The target, the plasmid stabilization system protein ParE from Myxococcia (possibly one domain of it): MIHLELHPGAAQEVDAIIDWYEDQREGLGAEFLAQLRRDLQSITENPRTNPPWPGARTRALDVRRFIMERFPFVLPYVMREDLVVVLAIAHVRRRPGYWLERAKPPRRR

The starting design, an antibody Fv: VH: EVQLQQSGAELVRPGALVKLSCKASGFNFAKYRMHWVKQRPEQGLELIGWIRPKYGIIIYDPKFQDKASITADTSSNTAYLQLSSLTSEDTAVYYCARRNKTSLDYWGQGTTLTVSS VL: DIKMTQSPSSMSASLGESVTITCKASRDIDKKLSWYQQKPWKSPKTLIYYATKLADGVPSRFSGSGSGQDYSLTISSLESDDTATYYCLQSSYSQVTFGSGTKLELK

Predicted structure:
């Protein structure tokens, strides 16, 4: 069974993106979230089929990418056994890899 | 009128688990970020984390990532804080507070938790 | 993470005097700073929001100022009821950060 978590930085990005879209049009933030949930579900169904993020460092960390439908975001993520960790909700115009430090394993104790 | 009513004082042993509640009334609970704030005796205010119930967004301060679990029930307009593996350092007053734009504009009355061996 | 440096940690002042409490943020917070008063055994009460705006029911002898990284709370014409601990809070990001507090006592 595949579990999925958002890195705290990704969760903060979701919150900010929802506010931005709601400022543009009431209900647009909810549409973004609904699409994000469908895309996250798609990742959990086939987490190993999405292409790797290009670059030596991201490939060494086995970072994969999912391109979000309808909205201009890319979801870099890593696998840890049966856990998918989504590192960011990265706008396509942001500097690639700003989320790389998030690929380190979370502290457990 | 906006009200945040917190659950009663708790006296517990180390290693126990406790779940505190904050019942909201007088506003659209699901739309607001609800914060949990810790205050130990003779100490300042510390953020534990917050929840935005409408969207299911939860953020923890890193210090509390492995200590706290924040949830909400929009059908009962109640936010919850669960604290695990309690130690004497968890002895504190715990507040819930609503964020409105740039401030925490309404606070619950606080719940005193005492962890005593 | 945003660090908030609040000073002084404590102070004493006489009735009728004015006092100023400061908070410095480690980054520009664009006036997204609020001030709180907390009396013993009570929950905090909002005094000032958005750096300068008085919350409902707060006496005008409380005032806030500042921008960028530097913010102040001024309490003029001190009254005995002003004995409390004062906190700043930044909310420029999804995370919020409290100052360490200033305990005000009247002589």
């Amino acid at each position: 069974m595949i579990h999925l978590e958002l890195h705290p930085g990704a969760a903060q990005e979701v919150d900010a993106i929802i506010d931005w879209y709601e400022d543009q049009r009431e209900g647009l933030g909810a549409e973004f979230l609904a699409q994000l949930r469908r895309d996250l579900q798609s990742i959990t169904e086939n987490p190993r089929t999405n292409p790797p993020w290009p670059g030596a460092r991201t490939r060494a960390l086995d970072v994969r990418r999912f391109i979000m439908e309808r909205f201009p975001f890319v979801l870099p993520y890593v696998m840890r056994e049966d856990l998918v960790v989504v590192l960011a909700i990265a706008h396509v115009r942001r500097r690639p890899g700003y989320w790389l430090e998030r690929a380190k394993p979370p502290r457990r104790r | 009128e906006v009200q945040l009513q917190q659950s009663g004082a708790e006296l517990v042993r180390p290693g126990a688990l406790v779940k505190l509640s904050c019942k909201a009334s007088g506003f659209n609970f699901a739309k607001y970020r609800m914060h949990w704030v810790k205050q130990r005796p003779e100490q300042g205010l510390e953020l534990i984390g917050w929840i935005r119930p409408k969207y299911g967004i939860i953020i923890y301060d890193p210090k509390f990532q492995d200590k706290a679990s924040i949830t909400a029930d929009t059908s009962s307009n109640t936010a919850y804080l669960q604290l695990s593996s309690l130690t004497s350092e968890d002895t504190a007053v715990y507040y819930c507070a609503r964020r409105n734009k740039t401030s925490l504009d309404y606070w619950g009355q606080g719940t005193t938790l005492t962890v005593s061996s | 993470d945003i660090k908030m440096t609040q000073s002084p940690s404590s102070m004493s002042a006489s009735l009728g005097e004015s006092v100023t409490i400061t908070c410095k943020a480690s980054r520009d917070i664009d006036k997204k700073l609020s001030w709180y008063q907390q009396k013993p055994w009570k929950s905090p009460k909002t005094l000032i929001y958005y750096a300068t705006k008085l919350a409902d029911g707060v006496p005008s002898r409380f005032s806030g100022s500042g921008s960028g990284q530097d913010y102040s709370l001024t309490i003029s014409s001190l009254e005995s009821d002003d004995t409390a601990t004062y906190y700043c809070l930044q909310s420029s990001y999804s995370q919020v950060t409290f100052g360490s507090g200033t305990k005000l006592e009247l002589k």

The site is mostly helical. It includes acidic Asp15, Asp19 and Glu22, nonpolar Pro8, Ala11, Val14, Ile18, Ala30 and Leu33, and also Gln12, Gly29 and Arg37, with Glu5 and Leu6 on a strand. Binder residues carry H: or L: for the heavy or light chain, and unprefixed residues are the target's. Numbering is sequential along each chain and follows no antibody scheme. All structures and outcomes here are computed predictions, not measurements.

## Round 1: H:R52N/H:Y55F

In CDR-H2, H:Arg52 forms salt bridges with Asp15 and Asp19, while H:Tyr55 rests against Ile18 and Leu33 and hydrogen-bonds through its backbone to Arg37. What does H:R52N/H:Y55F do to binding?

It impairs predicted binding, so the starting design remains the working design. The variant cannot be placed reliably on the target. Asparagine has no charge to offer the aspartates, a plausible cause, though the lost tyrosine hydroxyl may also matter.

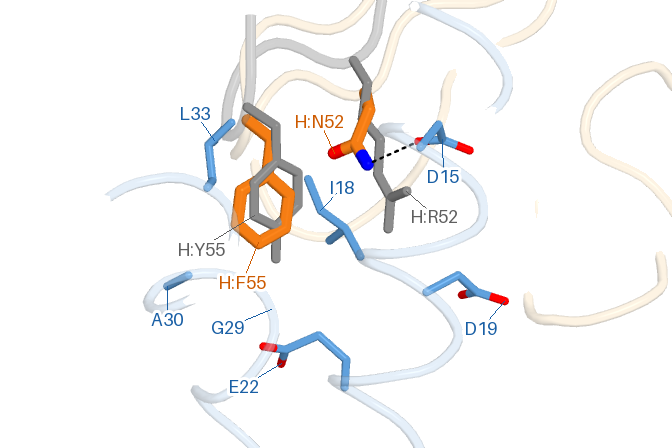
H:R52N/H:Y55F, with old side chains in gray, new ones in orange, and target residues including Asp15, Ile18, Asp19 and Leu33 in blue. In every panel, a dashed line is a polar contact in that particular model; only those that persist from model to model count as bonds in the text.

## Round 2: H:W50M/L:Y93D

H:Trp50 in CDR-H2 lies against Asp15, and L:Tyr93 in CDR-L3 has no consistent target contact. What is the net effect of H:W50M/L:Y93D?

A net gain in predicted binding, and both mutations are kept. H:Met50 only grazes Asp15, and L:Asp93 finds no steady partner. Nearby, H:Arg52 gains a hydrogen bond to the Asp15 backbone, and L:Ser94 now touches Asp15. A slimmer residue at H:50 may let its neighbors close in, but neither mutation can be credited alone.

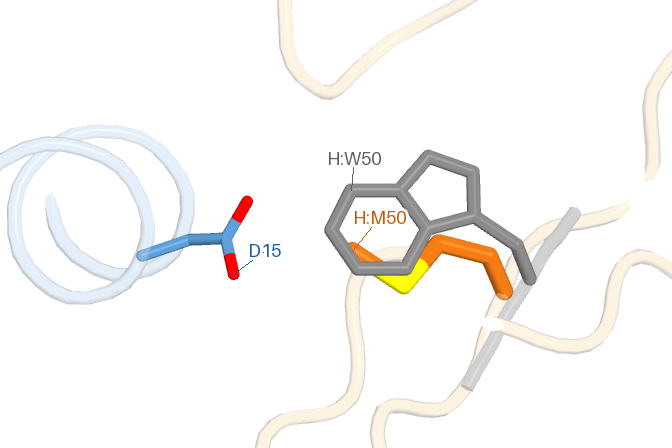
H:W50M beside target Asp15.

## Round 3: L:S94D

L:Ser94 in CDR-L3 touches Gln12 and Asp15 and hydrogen-bonds to the latter. Is L:S94D affinity-enhancing, affinity-reducing or neutral?

Affinity-reducing, by prediction, so serine stays. L:Asp94 contacts Ala16 and hydrogen-bonds to its backbone, but also brings a negative charge close to Asp15. Trading a hydrogen-bond donor for a repelling carboxylate probably costs more than the new contacts return.

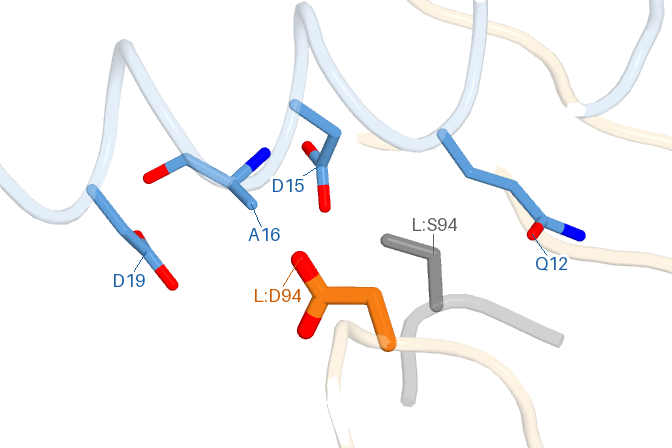
L:S94D with target Gln12, Asp15, Ala16 and Asp19.

## Round 4: H:I57N

In the working design, H:Ile57 of CDR-H2 sits against Ile18. Which should bind more tightly, the H:I57N variant or the working design?

The variant is predicted to, and it becomes the working design. H:Asn57 keeps the Ile18 contact and adds a hydrogen bond to Asp15. A small amide seems well suited to this border between nonpolar and acidic surface. Elsewhere, H:Ile59 reaches Asp15, H:Pro62 meets Pro8, H:Asp66 approaches the like-charged Glu5, and L:Ser94 leaves Gln12.

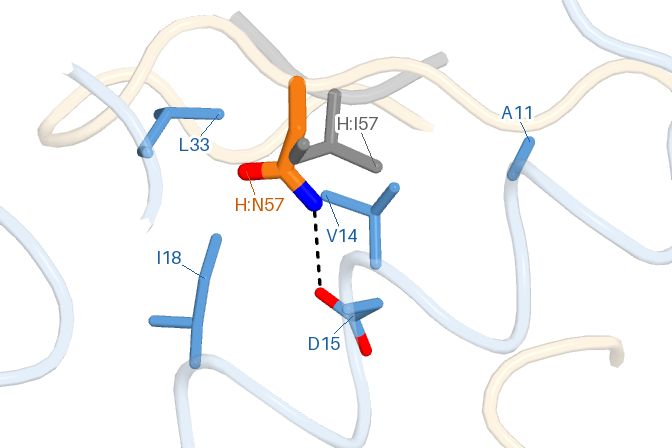
H:I57N with target Ala11, Val14, Asp15, Ile18 and Leu33.

## Round 5: H:Y55E/H:N57G

H:Tyr55 now lies against Ile18, Glu22, Ala30 and Leu33, its backbone still bonded to Arg37. H:Asn57 engages Asp15 and Ile18. Is binding up, down or flat after H:Y55E/H:N57G?

Far down in the prediction, and the pair is dropped. No dependable model of the complex emerges. Glutamate would put a charge on a largely nonpolar patch beside Glu22, and glycine removes the amide that bonds to Asp15. Either could be responsible.

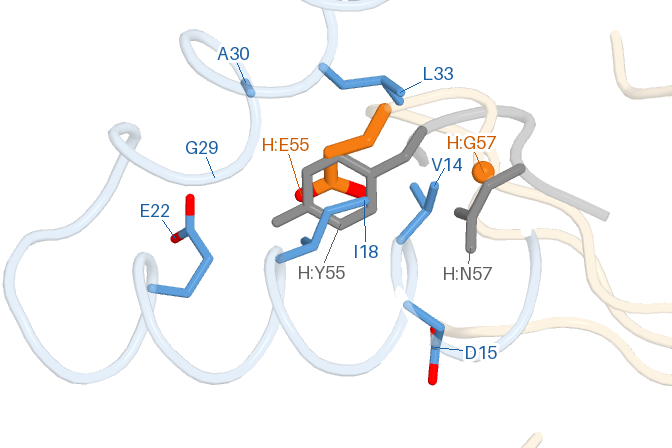
H:Y55E/H:N57G with target residues including Asp15, Ile18, Glu22 and Leu33.

## Round 6: H:R52F/H:Y55S

H:Arg52 pairs with Asp15 and Asp19 and bonds to the Asp15 backbone, while H:Tyr55 covers the patch around Ile18 and Leu33. Does H:R52F/H:Y55S damage the interface?

Yes, predicted binding suffers badly, and the working design stands. The variant's position on the target is uncertain. Phenylalanine cannot form salt bridges and serine covers much less surface than tyrosine, so both mutations may contribute.

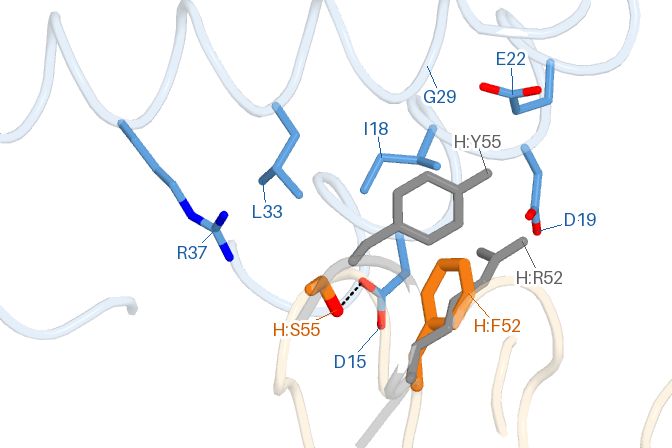
H:R52F/H:Y55S with target residues including Asp15, Ile18, Asp19 and Leu33.

## Round 7: H:N57E/L:S94A

H:Asn57 and L:Ser94 each hydrogen-bond to Asp15, and H:Asn57 also touches Ile18. How does H:N57E/L:S94A affect binding?

It greatly impairs predicted binding, and neither mutation is kept. With no trustworthy structure, only chemistry suggests why: alanine lacks the donating hydroxyl, and glutamate would face Asp15 with a like charge.

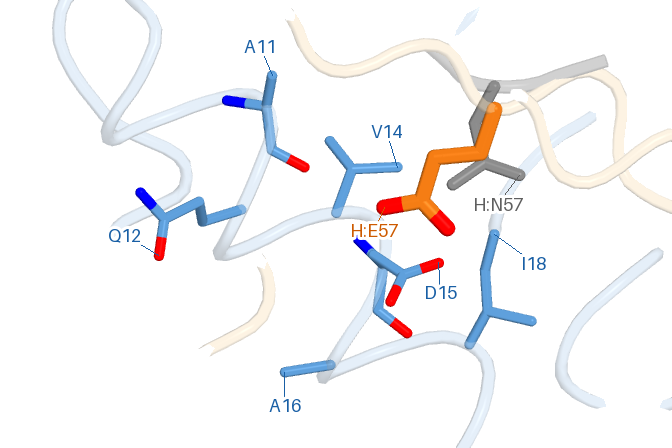
H:N57E, laid onto the earlier design's pose, with target residues including Val14, Asp15 and Ile18.

## Round 8: H:I58Y

H:Ile58 in CDR-H2 only brushes Ala11. What net change in binding follows H:I58Y?

Essentially none is predicted, and isoleucine stays. H:Tyr58 brushes Ala11 just as lightly, while H:Ile59 loses its contact with Asp15. This side chain probably points away from the site, leaving room for a ring but little for it to do.

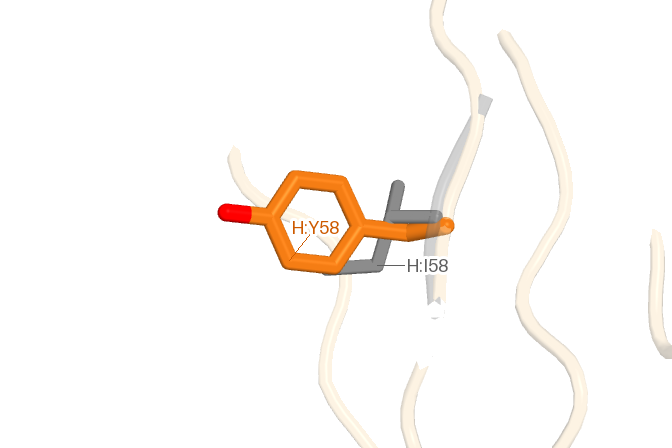
H:I58Y, with no target residue near enough to be drawn.

## Round 9: H:I59V/L:D93P

H:Ile59 in CDR-H2 contacts Ala11, Gln12 and Asp15, and L:Asp93 now just reaches Gln12. Does H:I59V/L:D93P enhance affinity, reduce it or leave it alone?

It enhances predicted affinity, and both mutations join the working design. H:Val59 keeps Ala11 and Gln12 but gives up Asp15, L:Pro93 makes no lasting contact, and L:Ser94 regains Gln12. Valine may fit the helix more neatly, or proline may stiffen CDR-L3 while removing a negative charge near an acidic site. The contacts do not settle which matters.

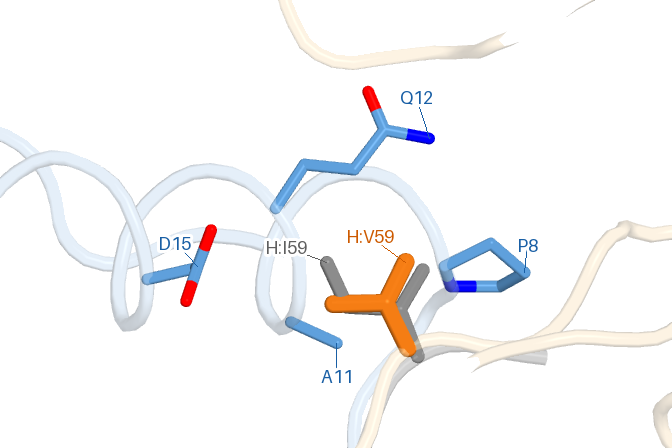
H:I59V with target Pro8, Ala11, Gln12 and Asp15.

## Round 10: H:R33Q/H:Y55E

H:Arg33 in CDR-H1 forms salt bridges with Asp15 and Asp19, and H:Tyr55 spans Ile18, Glu22, Ala30 and Leu33. Which binds more tightly, H:R33Q/H:Y55E or the working design?

The working design, by a wide predicted margin, so it is retained. The variant finds no convincing binding mode. Removing a positive charge and adding a negative one likely suits this acidic surface poorly, and the aromatic packing goes as well.

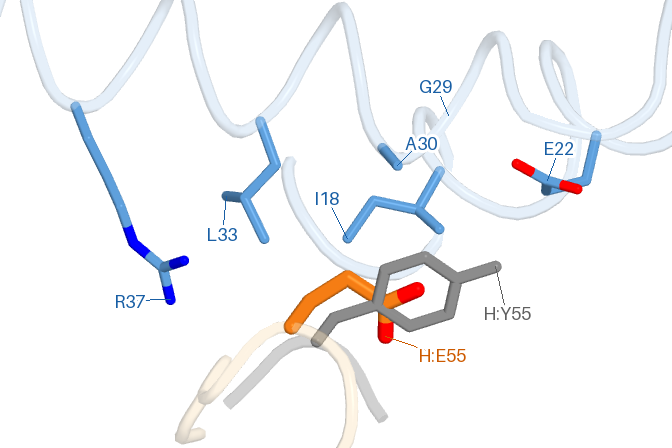
H:Y55E, laid onto the earlier design's pose, with target residues including Ile18, Glu22, Ala30 and Leu33.

## Round 11: H:R33N/H:G56Y

H:Arg33 pairs with Asp15 and Asp19, while H:Gly56 in CDR-H2 skims Arg37. Does binding rise, fall or hold after H:R33N/H:G56Y?

Predicted binding falls steeply, and the pair is discarded. The complex is too uncertain to show new contacts. The lost salt bridges are a likely cause, though tyrosine may also disturb a loop shape that relies on glycine.

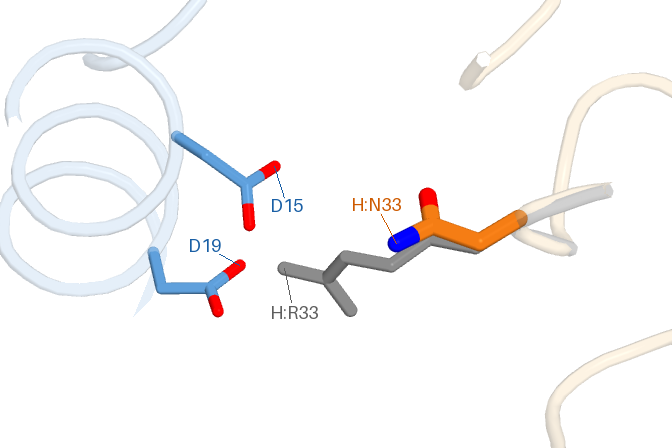
H:R33N, laid onto the earlier design's pose, with target Asp15 and Asp19.

## Round 12: H:R52H

H:Arg52 holds the carboxylates of Asp15 and Asp19, along with the Asp15 backbone. Would H:R52H harm the interface?

Yes, binding is expected to suffer severely, so arginine stays. No reliable placement is found, and here a lone mutation is responsible. Histidine is shorter and mostly uncharged at neutral pH, so it probably cannot bridge the aspartates.

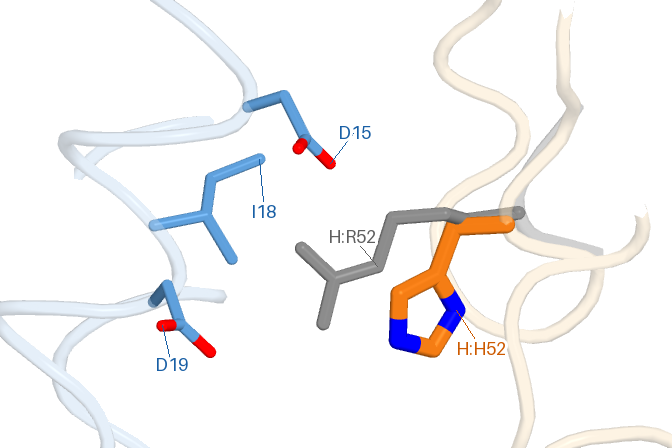
H:R52H with target Asp15, Ile18 and Asp19.

## Round 13: H:R52Y

H:R52Y replaces the same arginine, the partner of Asp15 and Asp19, with tyrosine. What happens to binding?

It is strongly impaired in the prediction, and the working design is unchanged. Again the pose is unresolved. Tyrosine is large and can donate a hydrogen bond, so the result suggests that this position needs arginine's charged, flexible side chain.

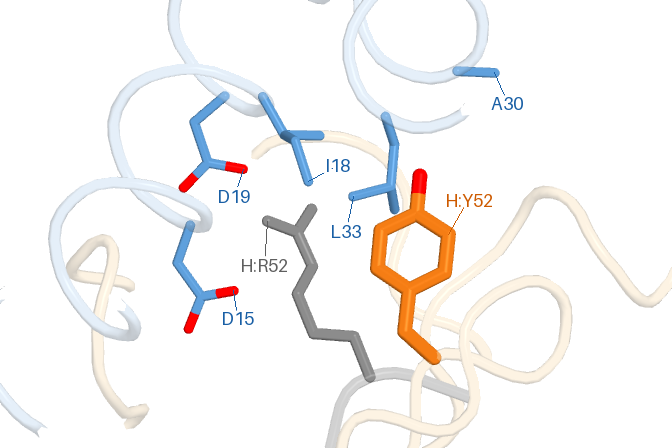
H:R52Y with target Asp15, Ile18, Asp19, Ala30 and Leu33.

## Round 14: H:R33G/H:G56L

H:Arg33 bridges Asp15 and Asp19, and H:Gly56 lies at the fringe of Arg37. On balance, what does H:R33G/H:G56L do?

It brings a large net loss in computed binding and is set aside. There is no clear bound structure to inspect. Glycine at H:33 offers the aspartates no side chain, and leucine at H:56 may strain the loop.

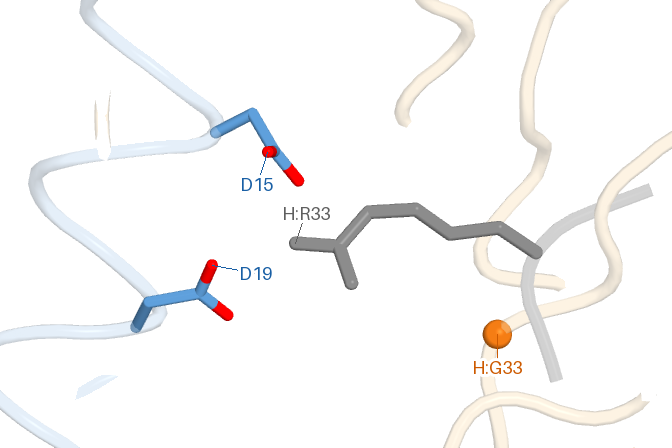
H:R33G with target Asp15 and Asp19.

## Round 15: H:R52P/H:N57K

H:Arg52 pairs with Asp15 and Asp19, while H:Asn57 bonds to Asp15 and touches Ile18. Is H:R52P/H:N57K enhancing, reducing or neutral for affinity?

Sharply reducing, as modelled, and it is not carried forward. The binding geometry is undetermined. A lysine nearby apparently cannot make up for the arginine, though proline may also distort CDR-H2, and lysine may itself fit poorly.

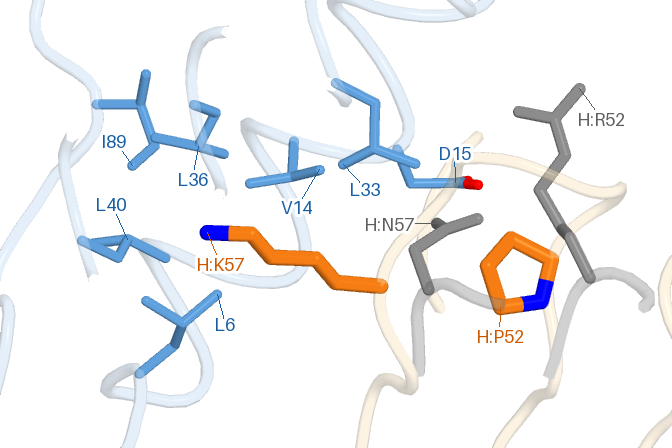
H:R52P/H:N57K, laid onto the earlier design's pose, with target residues including Val14, Asp15, Leu33 and Leu36.

## Round 16: L:Q95H

L:Gln95 in CDR-L3 makes glancing contact with Gln12. Which is the tighter binder, L:Q95H or the working design?

Neither: they are predicted to be about equivalent, and glutamine stays. L:His95 settles more fully against Gln12, but extra contact with this polar side chain seems to be worth little.

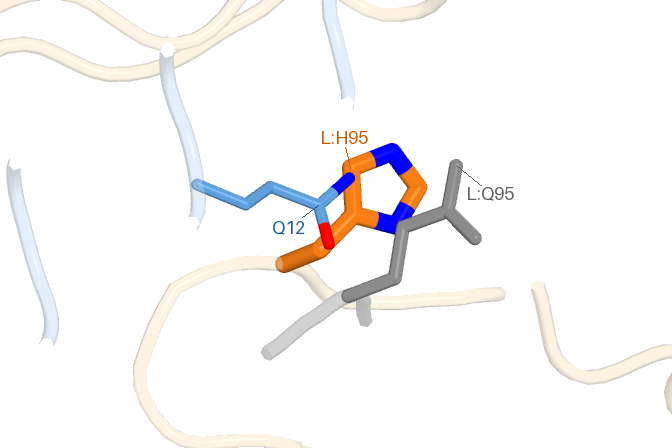
L:Q95H beside target Gln12.

## Round 17: H:R33Q/H:G56F

H:Arg33 is salt-bridged to Asp15 and Asp19, and H:Gly56 scarcely meets Arg37. Up, down or flat: where does binding go with H:R33Q/H:G56F?

Predicted binding goes far down, and the working design stands. The variant has no well-defined pose. Neutral glutamine probably cannot replace arginine's charge, but the bulky residue at H:56 may share the blame.

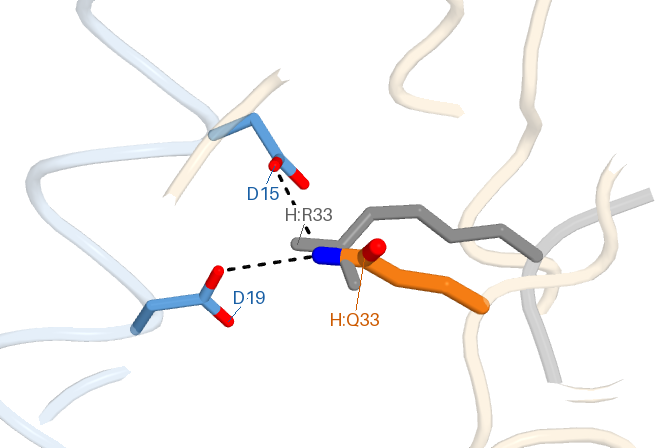
H:R33Q with target Asp15 and Asp19.

## The resulting design

The best design overall is the one from round 9, carrying H:W50M/H:I57N/H:I59V/L:Y93P. Its predicted binding is far better than that of the starting design, and its interface is modelled with moderate confidence.

Its sequence: VH: EVQLQQSGAELVRPGALVKLSCKASGFNFAKYRMHWVKQRPEQGLELIGMIRPKYGNIVYDPKFQDKASITADTSSNTAYLQLSSLTSEDTAVYYCARRNKTSLDYWGQGTTLTVSS VL: DIKMTQSPSSMSASLGESVTITCKASRDIDKKLSWYQQKPWKSPKTLIYYATKLADGVPSRFSGSGSGQDYSLTISSLESDDTATYYCLQSSPSQVTFGSGTKLELK

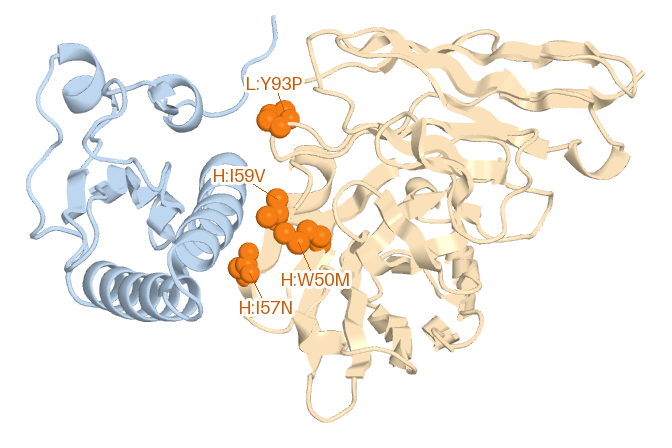
The whole final complex, with the target in pale blue, the binder in pale orange, and side chains that differ from the start as orange spheres.

## What this target wants

The predictions favor positive charge facing Asp15 and Asp19, supplied by H:Arg33 and H:Arg52. The evidence is firmest at H:52, where histidine or tyrosine alone causes a large predicted loss. They also favor H:Tyr55 across Ile18, Glu22, Ala30 and Leu33. Every variant that replaces H:Arg33, H:Tyr55 or H:Gly56 fares worse, but each carries another mutation, so the separate roles of these residues remain inferred.

Around that core, the models prefer small, neutral hydrogen-bond donors near Asp15: asparagine over isoleucine at H:57, and serine over aspartate at L:94, although L:Ser94 ends up resting on Gln12. Modest nonpolar side chains suit H:50, against Asp15, and H:59, against Ala11 and Gln12, though each arrives alongside a change at L:93. The framework extends the interface, with H:Pro62 and H:Gln65 on Pro8 and H:Gln65 bonded to the Leu6 backbone. The mutations tried at H:58 and L:95 make little predicted difference.

The predictions argue against removing either arginine, trading H:Tyr55 for a small or acidic residue, or placing a carboxylate beside Asp15.